Client: The target is a PemK/MazF family toxin from Halobacteria, the toxin half of a type II toxin-antitoxin system, with the sequence MKYDRGDIVSLDDPYGNDKTRSAVVISDGRRPKHEDGTIRYNVVMLTSQVDEFGEHDWTQTLDATGDTVSGDSLLSDSVVEPWGTYVVREKNLTGPHAQLTDNGMKKVARSLANLVLR
The binder is a nanobody, which starts as QVQLQESGGGLVQPGGSLRLSCIASGRTSSIEGMGWFRQVPGKERTFVSGITWGTGRTYYVNSVKGRFTISRDRAKNTVYLQMNSLKPEDTAVYYCAASGGDVEWQYWGQGTQVTVSS

Folding the sequences together gives this model.
Amino acid sequence: MKYDRGDIVSLDDPYGNDKTRSAVVISDGRRPKHEDGTIRYNVVMLTSQVDEFGEHDWTQTLDATGDTVSGDSLLSDSVVEPWGTYVVREKNLTGPHAQLTDNGMKKVARSLANLVLR
Amino acid sequence: QVQLQESGGGLVQPGGSLRLSCIASGRTSSIEGMGWFRQVPGKERTFVSGITWGTGRTYYVNSVKGRFTISRDRAKNTVYLQMNSLKPEDTAVYYCAASGGDVEWQYWGQGTQVTVSS
């Protein structure tokens, strides 16, 4: 398995737009037997649109340098989009491009929990 | 595809200055930002500085704050790194990087050597 939880990856936009999107891996690829034997990951989308989404109750803002491991960074501060949770085949991901800290992953978890517990 | 080409590296004495440039070519319309990493032989590549295309927000690793300044020329698809008050610890191969998605680093240049030596 190529990816770990906390890895920042890229993938084609799930809605079919002609652009690349960023996400964080939230699973380790382990799961009960899969019908086609492919490796799949759960991911949560990120967006650089902090001004648009950073004030919602369900979101969390990642610090570009503070929430990535030493030596890594995101391009910019980013918002976790808990409504953008997908299962994606390993072959459809590119990266890893960075790794979140434990604190960064706690923000991701808080964002998902806020969506579900509302 | 995006191709990146660095220039401006060289040999300089401690306390000196260098200016790095990086030009992006290819499918540059998808670039959301550019930045710089550096690598000392035998160690992992580490973040130095980044700048977003839209807002122009800048990010720096703490060890270079106040000494290095990143800037962009969007019309030329070029990012610059002005490096002042150089120290021997700044000796590394400097790599230009560019976004492929919203908040990650997908494309990389081939590197330019910066050597700070008395």
Where on the target does it sit?

Consultant: On a mostly polar patch. Strand residues S10, T20, R21 and S22 line one part, and loop residues S48, A64, T65, G71 to D77 and H97 the rest, with L74 and L75 as the greasy spot. The binder's framework residues T46 and F47 cover the target's G71 to S73 region. Its CDR2 supplies R57 and Y59, and its CDR3 supplies D102 to Q106. The structures and the effects on binding are all computed, taken from a prediction model's scoring of the interface, and none is measured.

Client: Trial 1 is E32F + D102P. In the binder, E32 in CDR1 only grazes the target's L75, while D102 in CDR3 forms a salt bridge with the target's R21 and a backbone hydrogen bond to its S22. What happens?

Consultant: The pair is predicted to weaken binding greatly, so the starting design remains the incumbent. Neither new side chain gets a reliable placement. Proline has no charge to offer R21, which may be part of the loss, though the edits are not separated.

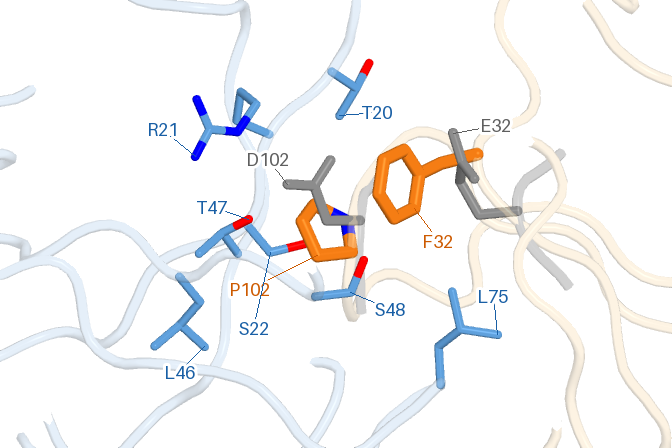
Close-up of E32F + D102P, with the old side chains in gray, the new ones in orange and target residues including R21, S22 and L75 in blue. Only one of the repeated predictions is pictured each time, with dashes for its possible hydrogen bonds; the discussion ignores those that don't recur across predictions.

Client: Trial 2 is Y59F + D102E. The binder's Y59, in CDR2, packs against the target's A64, S76 and D77, and its side chain hydrogen-bonds to the backbone of D77. D102 still holds R21 and S22. Does the complex tolerate both edits?

Consultant: It is predicted to be strongly destabilized, and the incumbent stands. The model places neither new residue with confidence. Phenylalanine lacks the hydroxyl that tyrosine uses on D77, a likely cost. Glutamate keeps the charge of D102 but is longer, and its share of the loss is unknown.

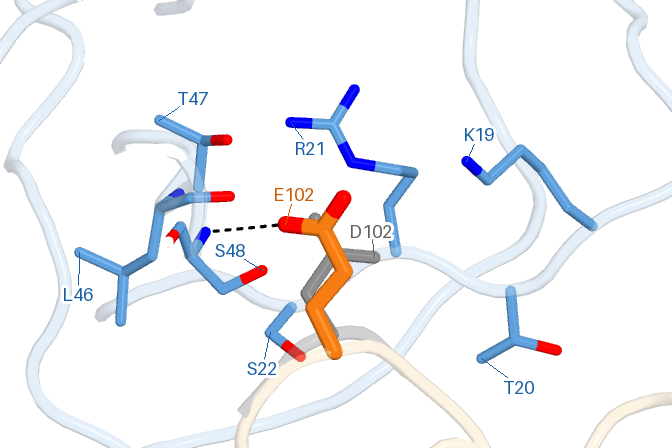
Close-up of D102E beside the target's T20, R21 and S22.

Client: Trial 3 is Y59H + V103L. Y59 has the contacts just described. V103, in CDR3, packs on the target's L46, S48 and S78, and its backbone hydrogen-bonds to S22 and L75. And the outcome?

Consultant: This trial is predicted to weaken binding, by a plain margin rather than a large one. The incumbent is unchanged. Again both new side chains lack a dependable position. Histidine is aromatic but smaller than tyrosine, so it may fill the Y59 site less well; leucine's part can't be told apart.

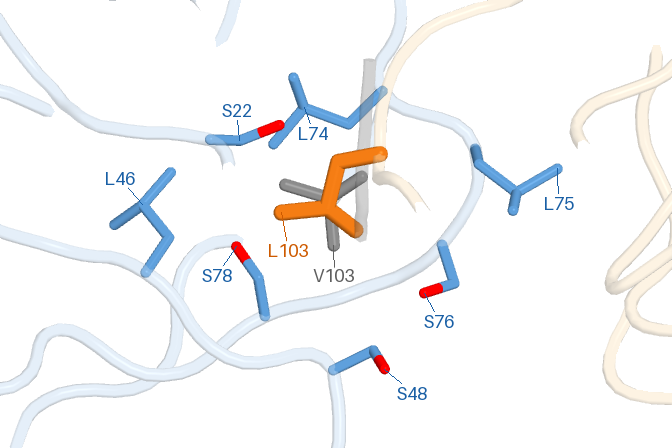
Close-up of V103L near the target's L46, S48 and L75.

Client: Trial 4 is R57G + D102G. The binder's R57, in CDR2, makes a salt bridge with the target's D51, and D102 makes the one with R21. Both side chains go. What is the effect?

Consultant: The double edit is predicted to strengthen binding, and it becomes the incumbent, with G57 and G102. G57 has no lasting contact, and G102 only brushes the target's T20, S22 and L75. Elsewhere V103 gains packing on L74, while W105 loses a backbone hydrogen bond to H97. Two salt bridges vanish, so contacts alone don't explain the gain; a smaller residue at 102 may simply fit more easily.

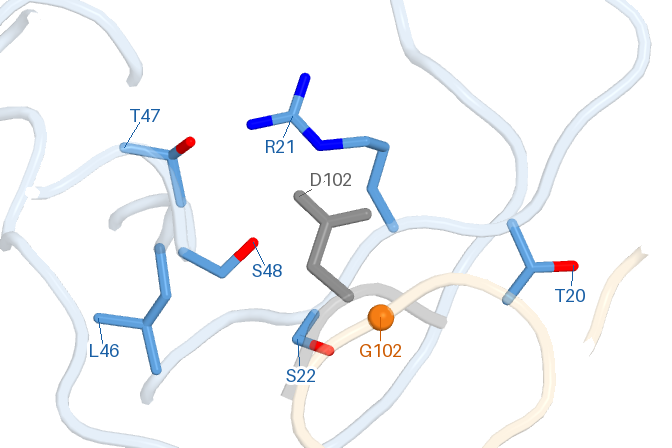
Close-up of D102G near the target's T20, R21 and S22.

Client: Trial 5 is G101R + E104K, both in CDR3. G101 lightly touches the target's T20. E104 packs on S10 and H97 and hydrogen-bonds to S22. How does the incumbent respond?

Consultant: The new pair is predicted to destabilize the complex severely, and the incumbent is kept. No firm placement emerges for R101 or K104. Two long, positively charged side chains replace a glycine and an acid, so size, charge or both could be at fault.

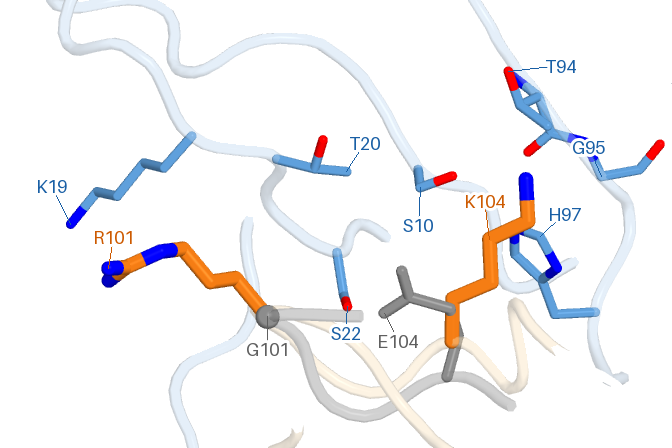
Close-up of G101R + E104K, the variant laid onto the earlier pose, near the target's S10, T20, S22 and H97.

Client: Trial 6 is G33R + Y59N. G33, in CDR1, barely meets the target's L75. Y59 packs on A64 and S76 and still bonds to the backbone of D77. Is this better or worse?

Consultant: Far worse: binding is predicted to weaken sharply, and the incumbent holds. Neither replacement is placed with confidence. Asparagine is polar but has no aromatic ring to cover A64 and S76, which may matter; arginine at 33 is a large addition whose effect is not isolated.

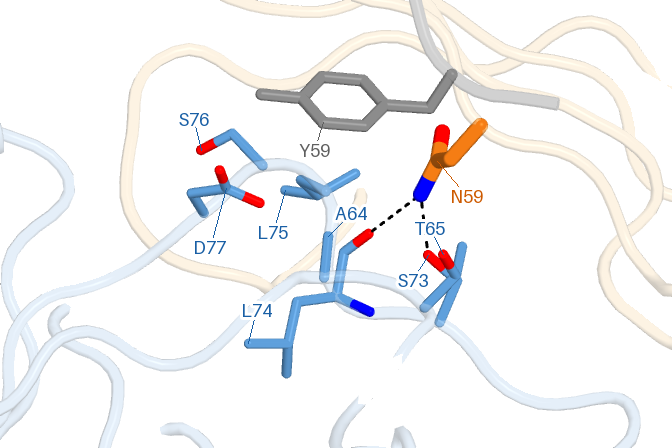
Close-up of Y59N near the target's A64, S76 and D77.

Client: Trial 7 is G57R + E104P. G57 has no steady contact with the target, and E104 has those listed in trial 5. Where does this lead?

Consultant: It is predicted to stabilize the complex, so R57 and P104 join G102 in the incumbent. R57 restores the salt bridge with the target's D51, and P104 packs on L75 and H97. The backbone of G102 now bonds to S10, although V103 gives up its backbone bond to S22 and its packing on S48 and L74. The recovered charge pair and proline's nonpolar surface are both plausible contributors, and the trial doesn't divide the credit.

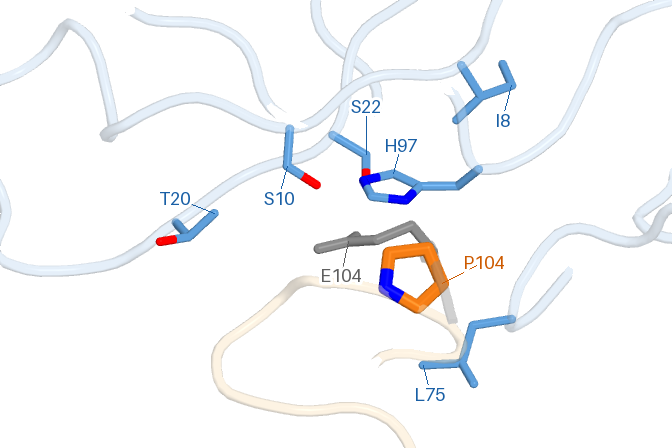
Close-up of E104P near the target's S10, L75 and H97.

Client: Trial 8 is E32W + G102Y. E32 grazes the target's L75, and G102 offers its backbone to S10. Can two large aromatics be accommodated?

Consultant: The prediction is a large loss of binding, and the incumbent remains. Both aromatics are left without a trustworthy position. Bulk is the simplest suspect, since each is much larger than what it replaces.

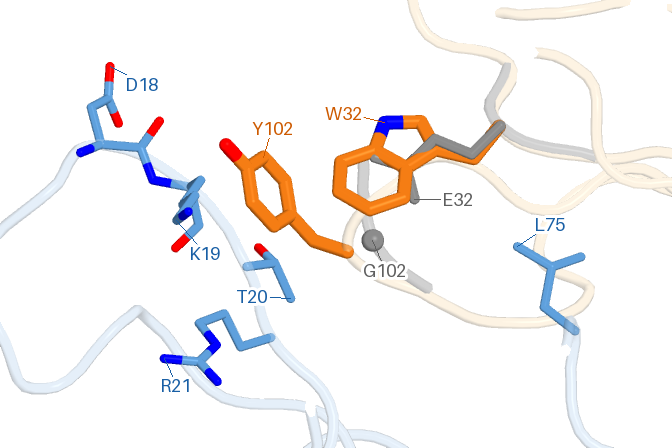
Close-up of E32W + G102Y, the variant laid onto the earlier pose, near the target's T20, R21 and L75.

Client: Trial 9 is S99G + G101N, both in CDR3. S99 packs on the target's L75, and G101 just touches T20. What does the model say?

Consultant: The edits are predicted to strengthen binding, and G99 and N101 enter the incumbent. G99 merely skims L75. N101 hydrogen-bonds to the target's S48 and S76, packs on S48, and bonds to S22 through its backbone. Y59 also gains packing on T65, V103 on T20 and W105 on L74. A polar amide among serines is a sensible match, though the part played by S99G is unresolved.

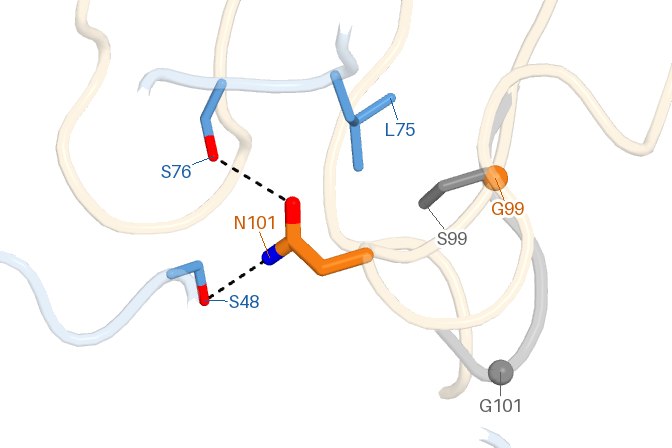
Close-up of S99G + G101N, the old binder laid onto the new pose, near the target's S48, L75 and S76.

Client: Trial 10 is Y59A + N101H. Y59 now packs on the target's A64, T65, S76 and D77 and bonds to the backbone of D77. N101 has the contacts just given. Do the replacements hold up?

Consultant: They are predicted to weaken binding, and the incumbent stays. A59 hardly reaches T65. H101 keeps the backbone bond to S22, the bond to S76 and the packing on S48, and adds L75, but loses the bond to S48. The cut from tyrosine to alanine probably costs the most contact, though the two edits are scored together.

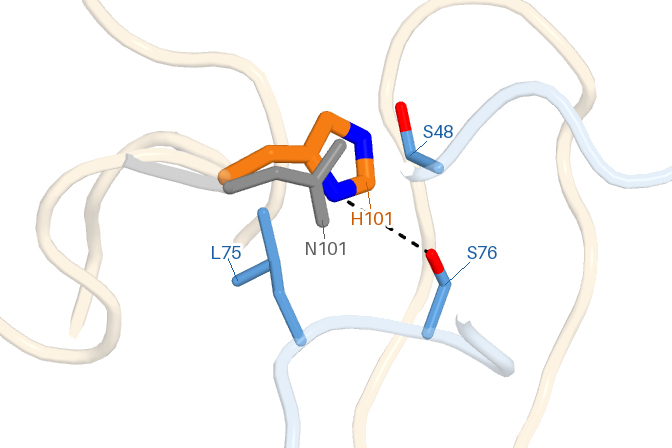
Close-up of N101H near the target's S48, L75 and S76.

Client: Trial 11 is T52S + G99S. T52, in CDR2, lightly touches the target's L75 and S76, and G99 skims L75. Both changes are small. What follows?

Consultant: A large predicted destabilization, with the incumbent retained. The model can't settle either serine. Such slight contacts don't explain a loss of this size.

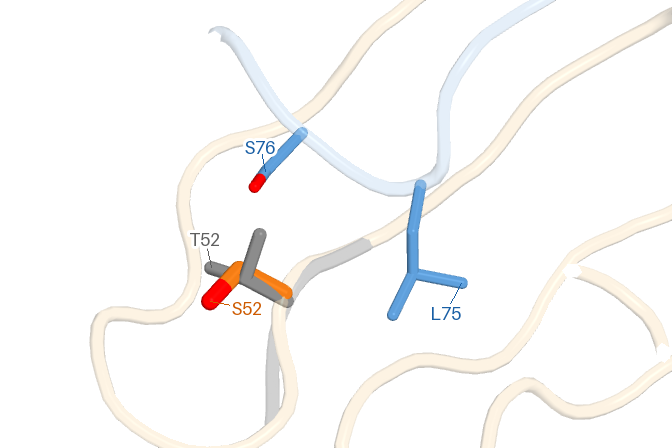
Close-up of T52S, the variant laid onto the earlier pose, near the target's L75 and S76.

Client: Trial 12 is T52N + G102Q. T52 is as before, and the backbone of G102 now bonds to both S10 and S22 of the target. How does it fare?

Consultant: Binding is predicted to be much weaker, and the incumbent is untouched. N52 only grazes S76. Q102 packs on T20, but the backbone bonds to S10 and S22 are gone. A longer side chain at 102 may disturb that close backbone approach.

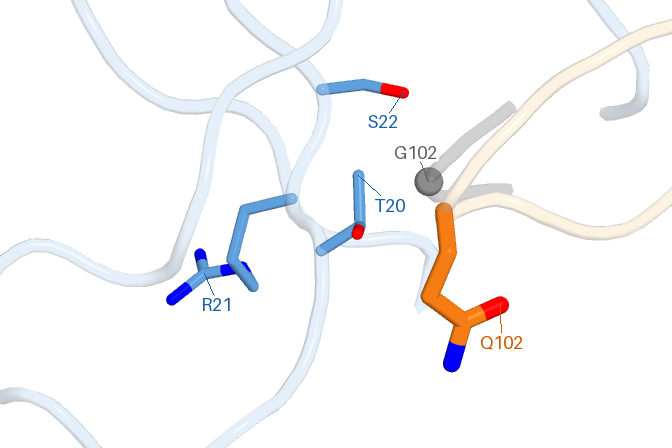
Close-up of G102Q near the target's T20, R21 and S22.

Client: Trial 13 is G33L + R57N. G33 barely meets the target's L75, while R57 now forms its salt bridge with D77. What is the verdict?

Consultant: The complex is predicted to be far less stable, so the incumbent carries on. Neither new residue has a confident placement. Asparagine carries no charge to pair with D77, a reasonable partial cause; leucine at 33 is confounded with it.

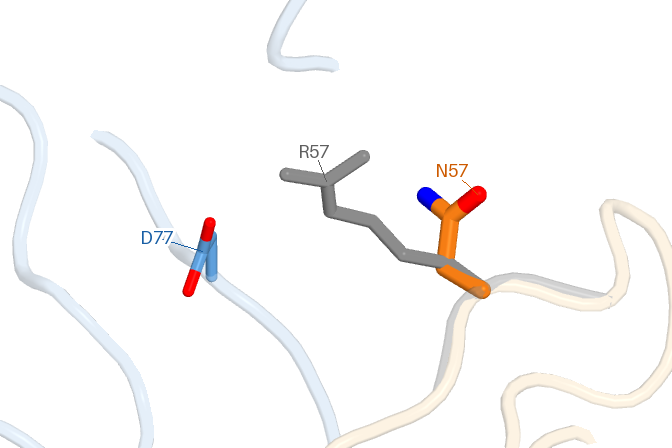
Close-up of R57N, the variant laid onto the earlier pose, near the target's D77.

Client: Trial 14 is Y59L + G102P. Y59 covers A64, T65, S76 and D77 of the target, and G102 holds S10 and S22 through its backbone. What changes?

Consultant: Predicted binding falls steeply, and the incumbent is kept. L59 shifts to light touches on S73, L74 and L75. P102 packs on S22 and S78 and bonds backbone to backbone with L75. P104 gains L75, but V103 loses T20 and W105 loses L74. Leucine is greasy yet has neither ring nor hydroxyl, which may explain some of the loss.

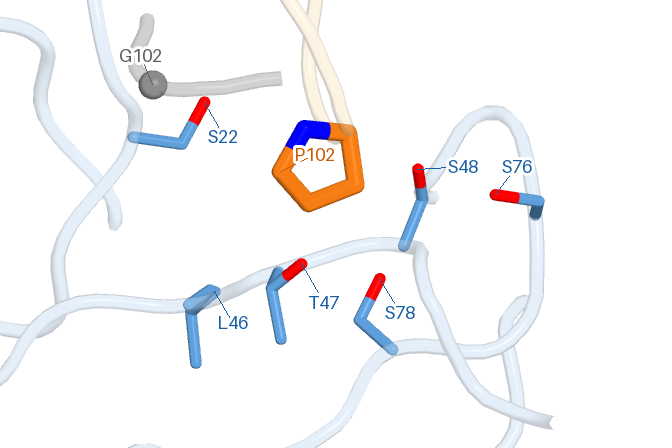
Close-up of G102P, the old binder laid onto the new pose, near the target's S22, S48 and S78.

Client: Trial 15 is G33A + G102T. The two glycines have the same contacts as before: G33 a faint one with the target's L75, G102 its backbone bonds to S10 and S22. And with modest side chains instead?

Consultant: The result is still a large predicted weakening, and the incumbent survives. Neither residue is positioned reliably. Even modest added size may be unwelcome at one or both sites.

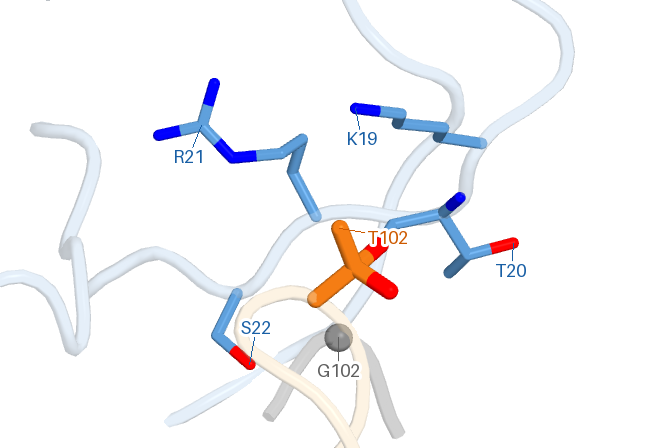
Close-up of G102T near the target's T20, R21 and S22.

Client: Trial 16 is Y59K + G102R. The old contacts are those of trial 14. Does positive charge help at either site?

Consultant: No, the pair is predicted to destabilize the complex greatly, and the incumbent stands. Both side chains lack a credible placement. Lysine brings charge but no aromatic ring, and arginine puts a long, positive side chain near the target's own R21.

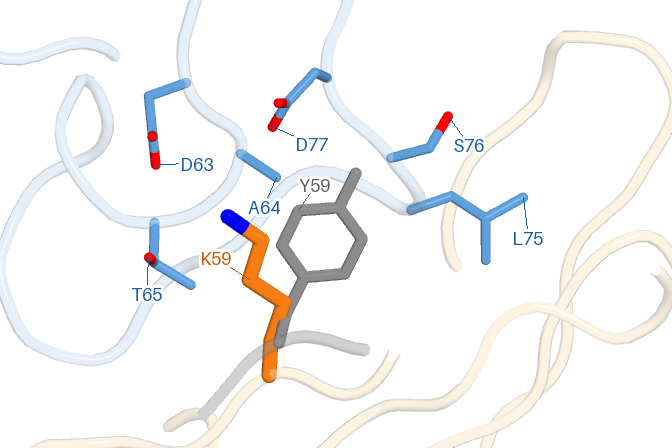
Close-up of Y59K near the target's A64, T65, S76 and D77.

Client: Trial 17, the last, is G99F + G102H. G99 skims the target's L75, and G102 keeps its backbone bonds to S10 and S22. What is the outcome?

Consultant: Binding is predicted to drop by a large margin, leaving the incumbent in place. Neither ring finds a dependable position. Added bulk at two glycines is the likeliest common thread.

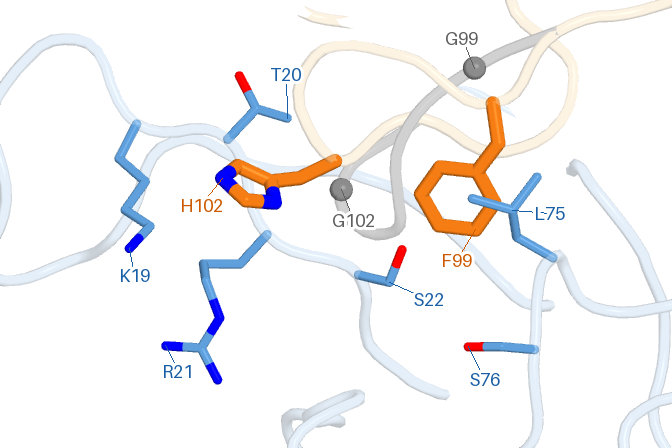
Close-up of G99F + G102H, the variant laid onto the earlier pose, near the target's S22, L75 and S76.

Client: Which design finishes best, and how does it differ from the start?

Consultant: The incumbent from trial 9, predicted to bind far more strongly than the start. It carries S99G, G101N, D102G and E104P; R57 is back to the original arginine. Its sequence is QVQLQESGGGLVQPGGSLRLSCIASGRTSSIEGMGWFRQVPGKERTFVSGITWGTGRTYYVNSVKGRFTISRDRAKNTVYLQMNSLKPEDTAVYYCAAGGNGVPWQYWGQGTQVTVSS

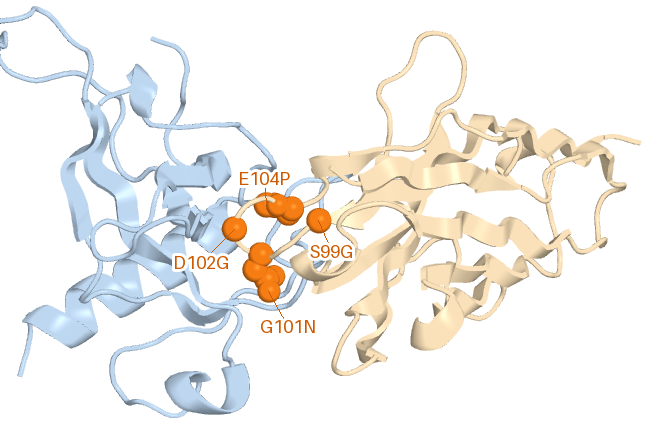
The whole final complex, with the target in pale blue, the binder in pale orange and the side chains that differ from the start as orange spheres.

Client: What, then, does this target want from a binder?

Consultant: The predictions favor a tyrosine at 59, where the ring covers the target's A64, T65 and S76 and the hydroxyl reaches the backbone of D77. Phenylalanine, histidine, asparagine, alanine, leucine and lysine all sit in losing pairs. At 102 they favor glycine, whose backbone meets S10 and S22; every larger residue tried in its place loses, always alongside another edit.

At 101, a small polar asparagine suits the serines S22, S48 and S76, while arginine and histidine appear only in weaker designs. At 57, arginine can pair with an acid, D51 or D77, but its value is less certain, because removing it was part of one improvement and restoring it part of another. At 104, proline against H97 is favored over the original glutamate, and lysine fares badly, again in paired edits.

F47 and W105 stay in contact throughout the improvements, with F47 on T65, D72 and S73 and W105 on L74 and L75, so keeping those aromatics is prudent, though neither was varied. V103 is best left alone too, on thinner evidence. What to avoid is bulk at G33, G99 and G102, and casual changes at T52, where even serine coincides with a large predicted loss that the contacts don't explain.